# Mutations at the interface of a minibinder with a DUF7716 domain-containing protein

The surface covered by the binder was a patch of helices and loops on a DUF7716 domain-containing protein from Cystobacterineae, where aromatic side chains lay among charged and polar ones. The 88-residue minibinder met this patch with its second and third helices.

Target sequence: MDKLLSLGEVLVHINECHWEDFLYAEGRPPWTVETRCVVIERDPYSDELPEAAKALSLVPVLQVSDVKSVVRNAKQQRPDVSTEDLVRALTFYFQKDAYIDFGLES

Starting binder sequence: MSAFEEALREFRDEEEEFERWFREHLGSPEDGPAREEYREIFAEYLVDVYERHRDASPEDRRRAFRHLLEIFRRDLRRYLRSRRLLRR

The predicted pose of the binder on its target:
């Protein structure tokens, strides 16, 4: 059984994750820092969820490469960005198919 | 020869196609910082793909490289979408 992590911990440590892997999370957006999730390898040519994700009733979020892009963009806007704001940025990116602008949401 | 140079030699046609697309969509001076960032990340990921698949068949390496290119095309479209949304 793959280890569940908090979304906040994953986002803080996203540079340690391999960009080809995929993020799966508990529940629909919006997510929180405490949202349970896993990062695992996914067959890019299959729409089937990995067995670990099925077993834990997780839903697909984004490939890690996209998550890295979200975190990188957020830190470029606010070098001291909070973990809560990273989760907001991830949610925005997923829902709007675009990067969040923290200046517009302050 | 570096892994980056080896990968580019093997995937010359694919890289040339990507560069043409990349210039068409990020050719404007206002996109200079984004161009630099994408090239840096691309170089990093290309080396990773080549090293991870060094012992794979040529077909599998090409498939991995094409997947890398699609990731960049997808994210670039999102960057361009974000730029359009910020222009009111």

All structures and binding outcomes were computational estimates, and none was measured. Each design carried a mutation in the binder and was compared with the reference, meaning the best design up to that point.

## Around target W19, R72 and Y99

The first design, Y45E, put a glutamate in place of the helix 2 tyrosine that packed against target W19. Once this mutation was made, the predicted interaction was undermined. The binder could not be placed with confidence, so the cause was uncertain, although a charged carboxylate would be a poor substitute for a ring beside tryptophan.

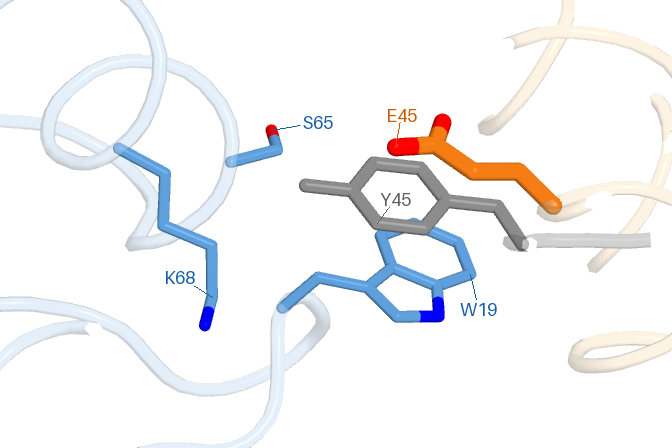
Y45E beside target W19, S65 and K68, with the old side chain in gray, the new one in orange and target residues in blue. These views use one predicted model apiece and draw its polar contacts as dashes; the discussion ignores those that don't recur across predictions.

Y79F removed the hydroxyl from a helix 3 tyrosine that only grazed target Y99. In a word, the predicted effect was neutral. F79 packed against target Y99, and binder L86 reached target L104, but these contacts apparently added little, and the mutation was not kept.

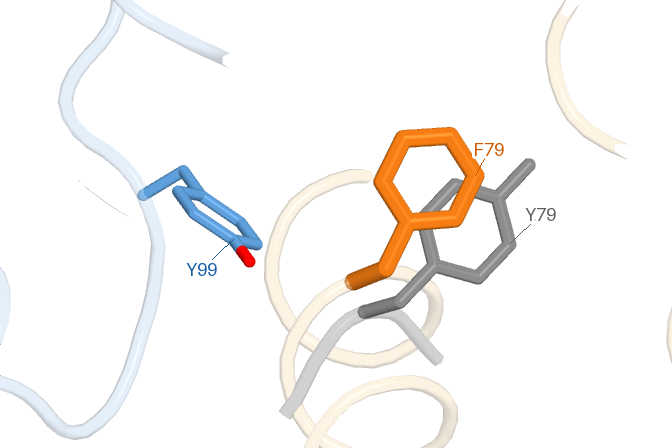
Y79F shown with target Y99.

Y45S replaced the ring lying against target W19 with a small polar side chain. Modeling suggested that the binder lost affinity. No reliable pose emerged, and serine was probably too short to cover the tryptophan.

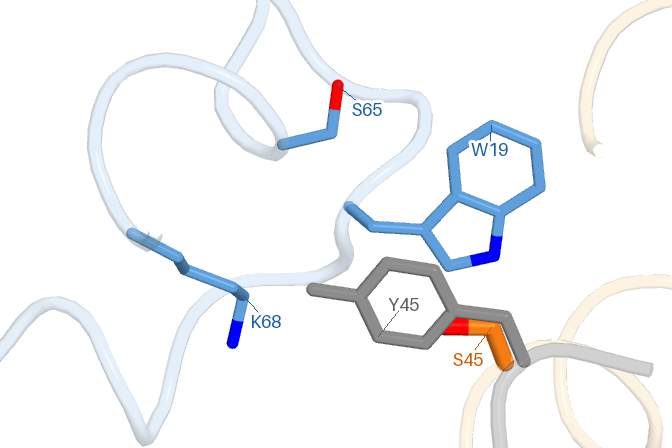
Y45S shown with target W19, S65 and K68.

R88M changed the binder's C-terminal loop residue, which had no stable contact with the target. When it was modeled, the complex was essentially unaffected. Methionine found no lasting partner either, consistent with a position outside the interface, and the reference stayed the same.

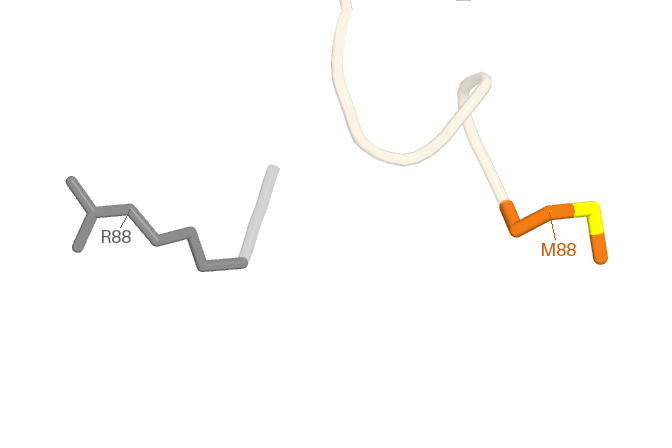
R88M, with the old binder laid onto the new pose and no target residue near enough to draw.

I71Q introduced an amide where a helix 3 isoleucine rested on target W19. With this change, the computed interaction was weakened. The binding arrangement became uncertain, plausibly because polar glutamine was a poorer neighbor for the indole ring.

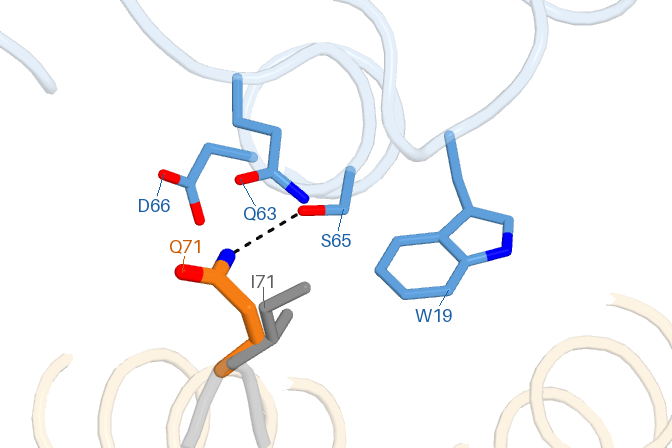
I71Q shown with target W19, Q63, S65 and D66.

E37Y replaced a helix 2 glutamate that packed against target R72, formed a salt bridge with it and hydrogen-bonded to target Q76. The prediction was best summed up as neutral. Y37 still lay against target R72 and bonded to target S69, while binder I41 lost its packing on that arginine. Gains and losses may have canceled, and E37 was retained.

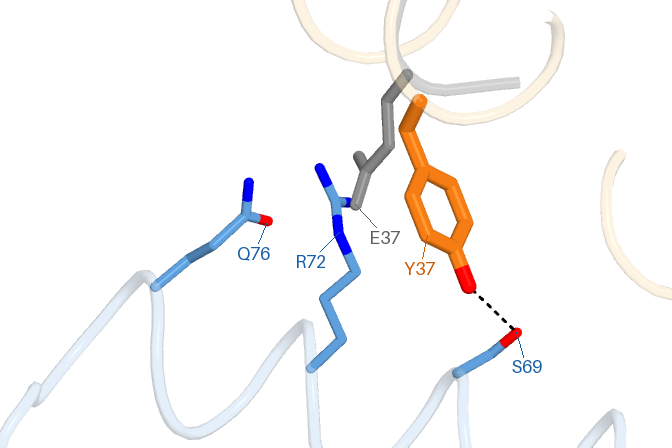
E37Y shown with target S69, R72 and Q76.

Y45Q offered target W19 an uncharged amide in place of the tyrosine ring. Modeling indicated a loss of affinity, and no dependable pose was found. Because glutamine and serine, both uncharged, fared poorly as glutamate had, loss of the ring seemed a likelier common cause than added charge.

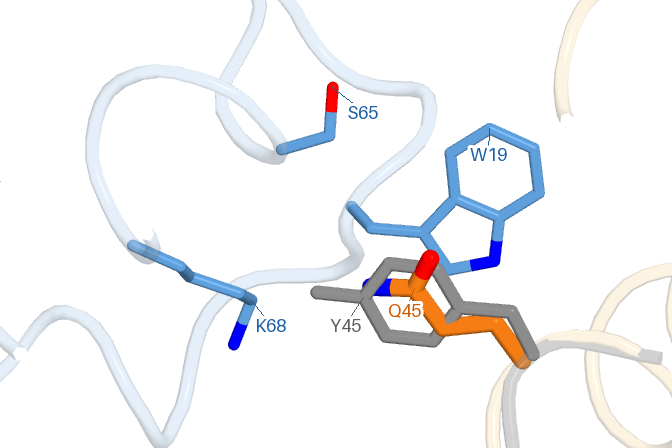
Y45Q shown with target W19, S65 and K68.

## Helix 3 against target D66, Y93 and D97

R78H replaced an arginine that formed salt bridges with target D66 and D97, hydrogen-bonded to target Y93, and packed against both Y93 and D97. When this mutation was modeled, the complex was greatly stabilized, and the design became the reference.

H78 gave up the salt bridges but hydrogen-bonded to target Y93 and to the side chain and backbone of target D97, while packing against both residues and target Y99. Elsewhere, binder H53 bonded to target E20, binder I71 met target S65, and binder D75 exchanged its hydrogen bond to target Y93 for one to target S69. Binder S82 lost its bond to the backbone of target Y99, and binder L86 left target D101. The compact imidazole, able both to pack and to hydrogen-bond, probably suited this aromatic and acidic site better than a long, flexible arginine.

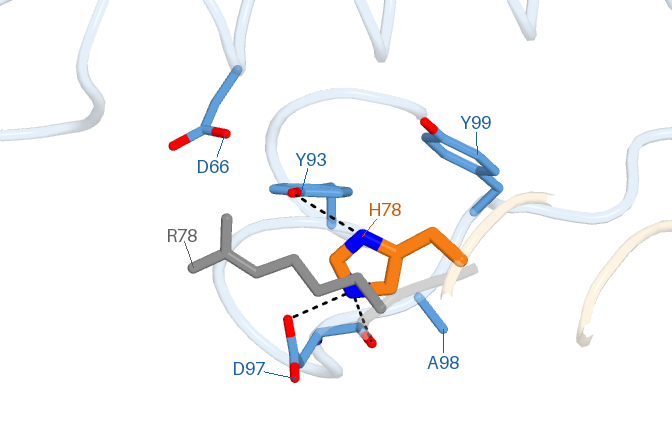
R78H shown with target D66, Y93, D97, A98 and Y99.

D75R reversed the charge of an aspartate that hydrogen-bonded to target S69 and sat near the likewise negative target D66. Once the charge was reversed, the predicted interaction was undermined. R75 lay against target S69 and bonded to the backbone of target S65, but binder H78 lost its bond to the backbone of target D97. The larger side chain may have disturbed the neighboring site enough to outweigh any relief of repulsion.

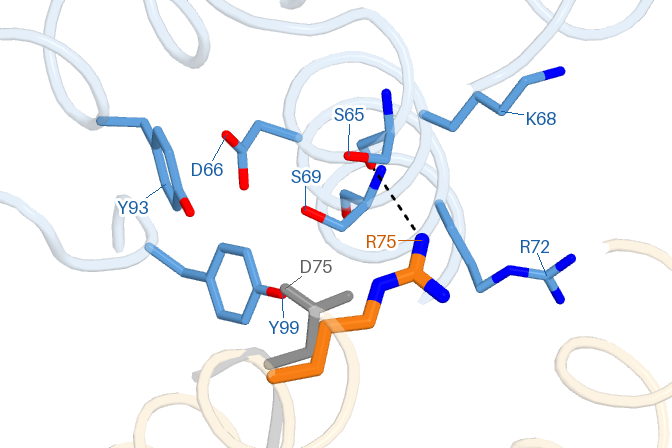
D75R shown with target S65, D66, K68, S69, R72, Y93 and Y99.

## Helix 2 against target W19 and R72

Y45E was next made in the reference carrying H78, where the tyrosine still rested on target W19. In short, the prediction was far worse. The binder had no well-defined placement, suggesting that the histidine site could not compensate for the missing ring.

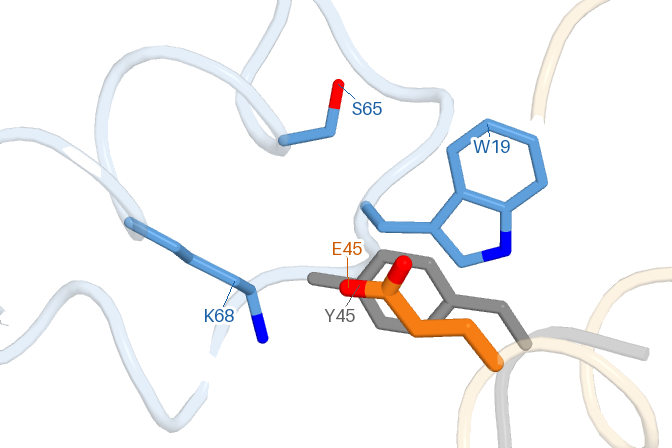
Y45E shown with target W19, S65 and K68.

Y45L set an aliphatic side chain in place of the same ring against target W19. Modeling suggested a large loss of affinity. No trustworthy pose was available to explain it, but hydrophobicity alone appeared insufficient at this position.

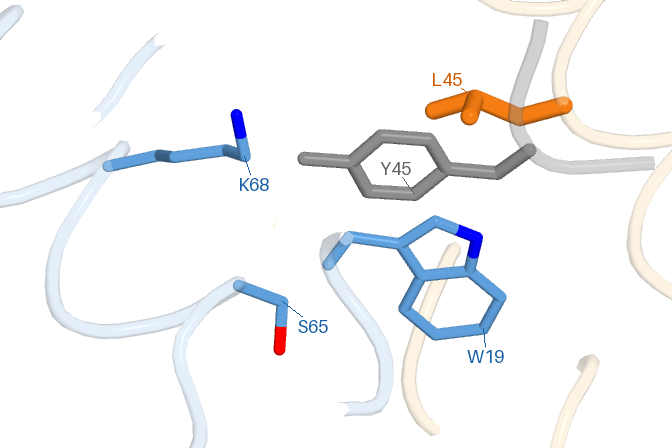
Y45L shown with target W19, S65 and K68.

V49F enlarged a valine one helical turn away that also touched target W19. In the model, the complex was stabilized, and F49 joined H78 in the reference. Phenylalanine kept the contact with the tryptophan. Binder Y45 gained a backbone hydrogen bond with target W19 and packing against target K68, and binder D48 gained a backbone hydrogen bond with target H18 while losing its bond to target W19. The salt bridge from binder E37 to target R72 and the packing of binder R52 on target E20 were also lost. The broader side chain may have seated helix 2 more snugly against the tryptophan's loop.

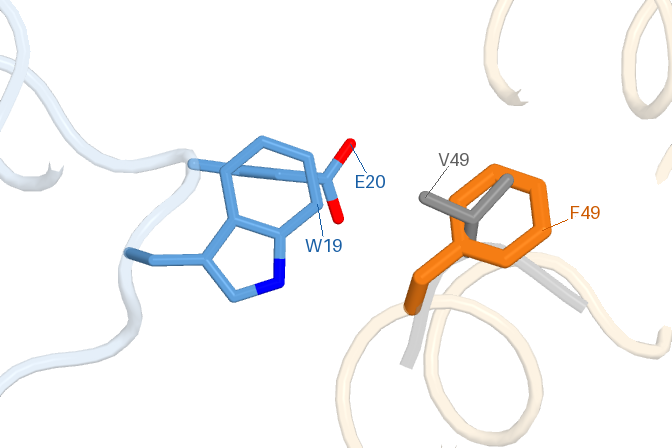
V49F shown with target W19 and E20.

I41S shortened an isoleucine that lay against target R72. Once serine was in place, the predicted interaction was severely undermined. S41 scarcely reached the arginine, suggesting that nonpolar bulk against this long side chain mattered even though its tip was charged.

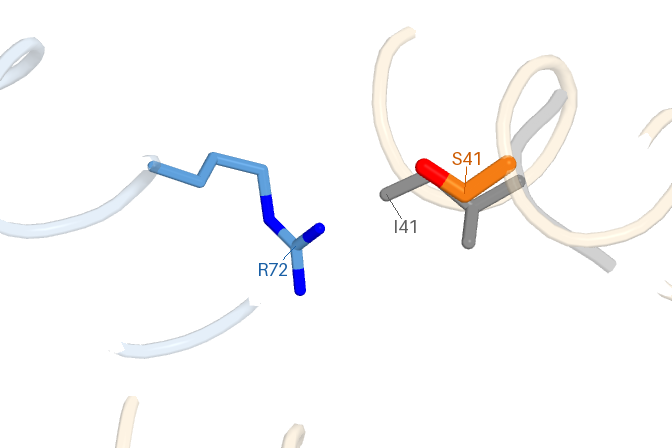
I41S shown with target R72.

Y45W enlarged the ring of the tyrosine that now packed against target W19 and K68 and shared a backbone hydrogen bond with the former. Put briefly, the computed outcome was much worse. The pose could not be established, and the indole may have been too large or differently shaped for the space that tyrosine occupied.

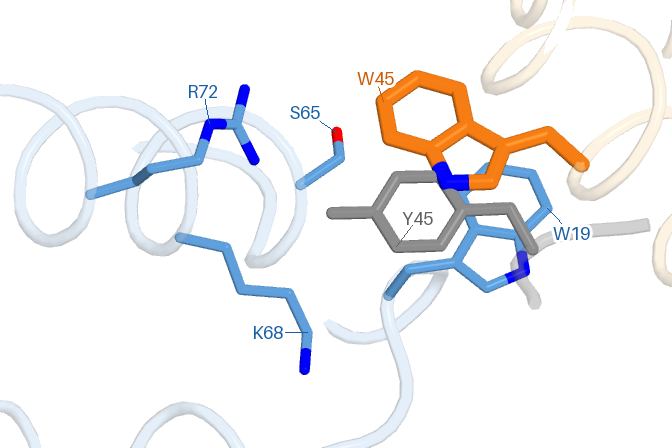
Y45W shown with target W19, S65, K68 and R72.

## The target helix bearing D66 and its neighboring loops

R74Q removed the charge from a helix 3 arginine that formed a salt bridge with target D66. Modeling suggested that affinity fell sharply. Q74 merely brushed target D97, and a new salt bridge between binder D75 and target R72 apparently did not make up for the lost pairing.

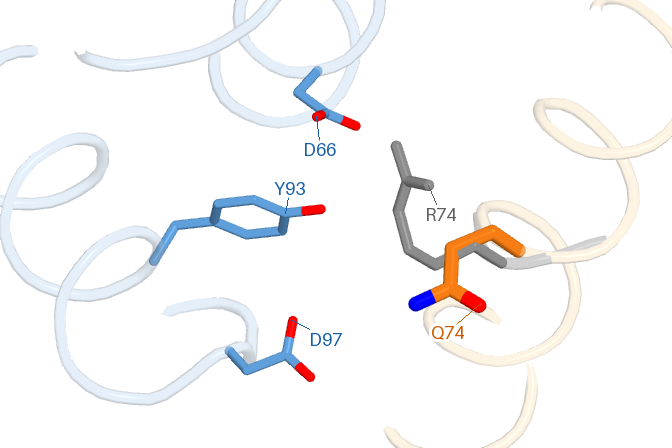
R74Q shown with target D66, Y93 and D97.

R74K exchanged the same arginine, paired with target D66, for lysine. When this mutation was modeled, the complex was stabilized, and K74 was carried forward with F49 and H78. Lysine preserved the salt bridge, and binder D75 gained one with target R72. Since that gain had also accompanied glutamine, any benefit from it probably depended on keeping a positive charge opposite target D66.

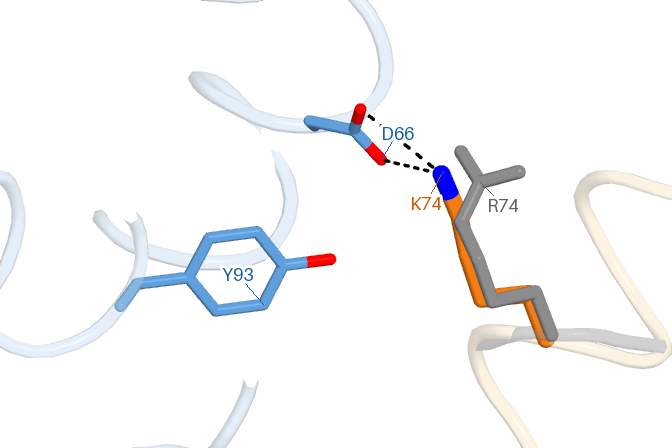
R74K shown with target D66 and Y93.

Y45E was then made in this new reference, where the tyrosine retained its packing on target W19 and K68 and its backbone hydrogen bond. With glutamate in place, the computed interaction was greatly weakened. No convincing pose was obtained, and any attraction to target K68 seemed unable to replace the packing of the ring.

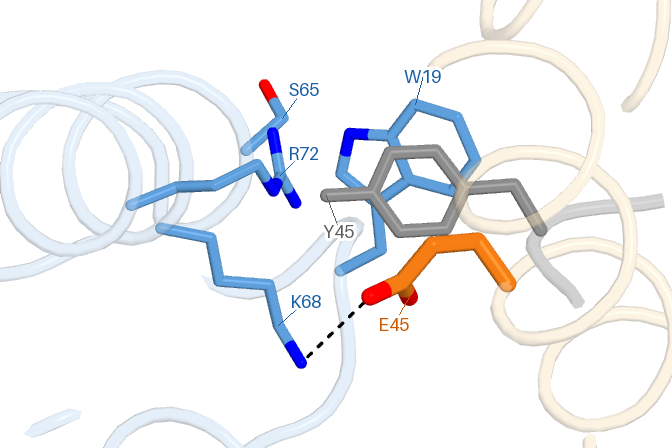
Y45E shown with target W19, S65, K68 and R72.

D75R replaced an aspartate that now paired with target R72, besides bonding to target S69 and lying near target D66. In sum, the prediction was far worse. R75 rested on target S69 and brought its positive charge close to target R72, probably turning attraction into repulsion. Binder E37 regained its salt bridge with that arginine and binder D48 packed against target W19, without offsetting the loss.

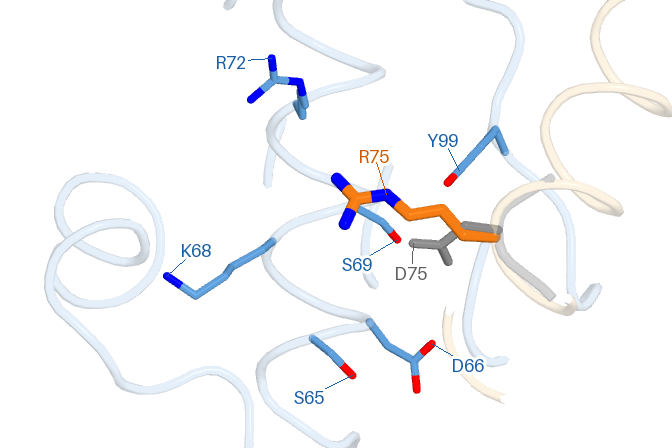
D75R shown with target S65, D66, K68, S69, R72 and Y99.

R81K changed a helix 3 arginine that hydrogen-bonded to the backbone of target D97. Modeling suggested that the binder retained its affinity. Lysine made the same bond, so either donor seemed adequate, and the reference kept R81.

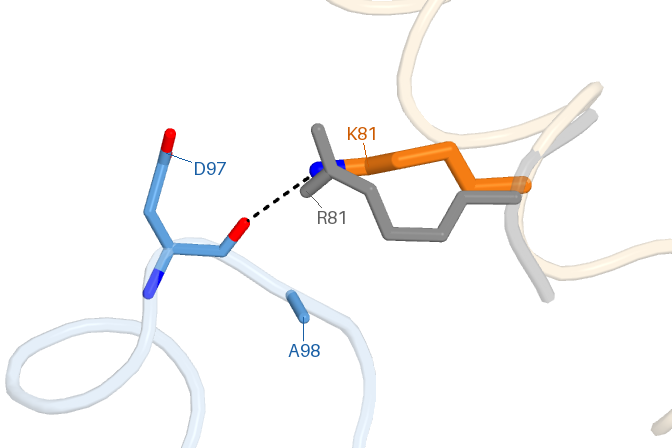
R81K shown with target D97 and A98.

## The interface as a whole

The best design combined V49F, R74K and R78H, and it was predicted to bind far better than the starting design.

Final binder sequence: MSAFEEALREFRDEEEEFERWFREHLGSPEDGPAREEYREIFAEYLVDFYERHRDASPEDRRRAFRHLLEIFRKDLRHYLRSRRLLRR

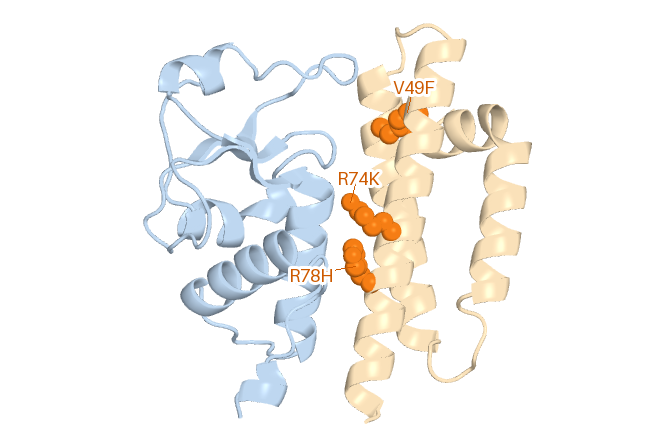
The final complex, with the target in pale blue, the binder in pale orange and the side chains that differ from the start as orange spheres.

The predictions favored a binder that surrounded target W19 with aromatic and nonpolar side chains, namely tyrosine at position 45, phenylalanine at 49 and isoleucine at 71, alongside the untested L68. Binder Y45 tolerated none of its replacements, whether acidic, polar, aliphatic or a larger aromatic. Along the target helix, the models preferred isoleucine at binder position 41 against target R72, aspartate at 75 facing target S69 and R72, and a positive charge at 74, best supplied by lysine, opposite target D66. The largest predicted gain came from histidine at binder position 78, set against target Y93, D97 and Y99.

The mutations tried at binder positions 37, 79, 81 and 88 made little computed difference. The changes to avoid, according to the predictions, were replacing binder Y45, placing polar side chains at 41 or 71, neutralizing position 74 and introducing arginine at 75.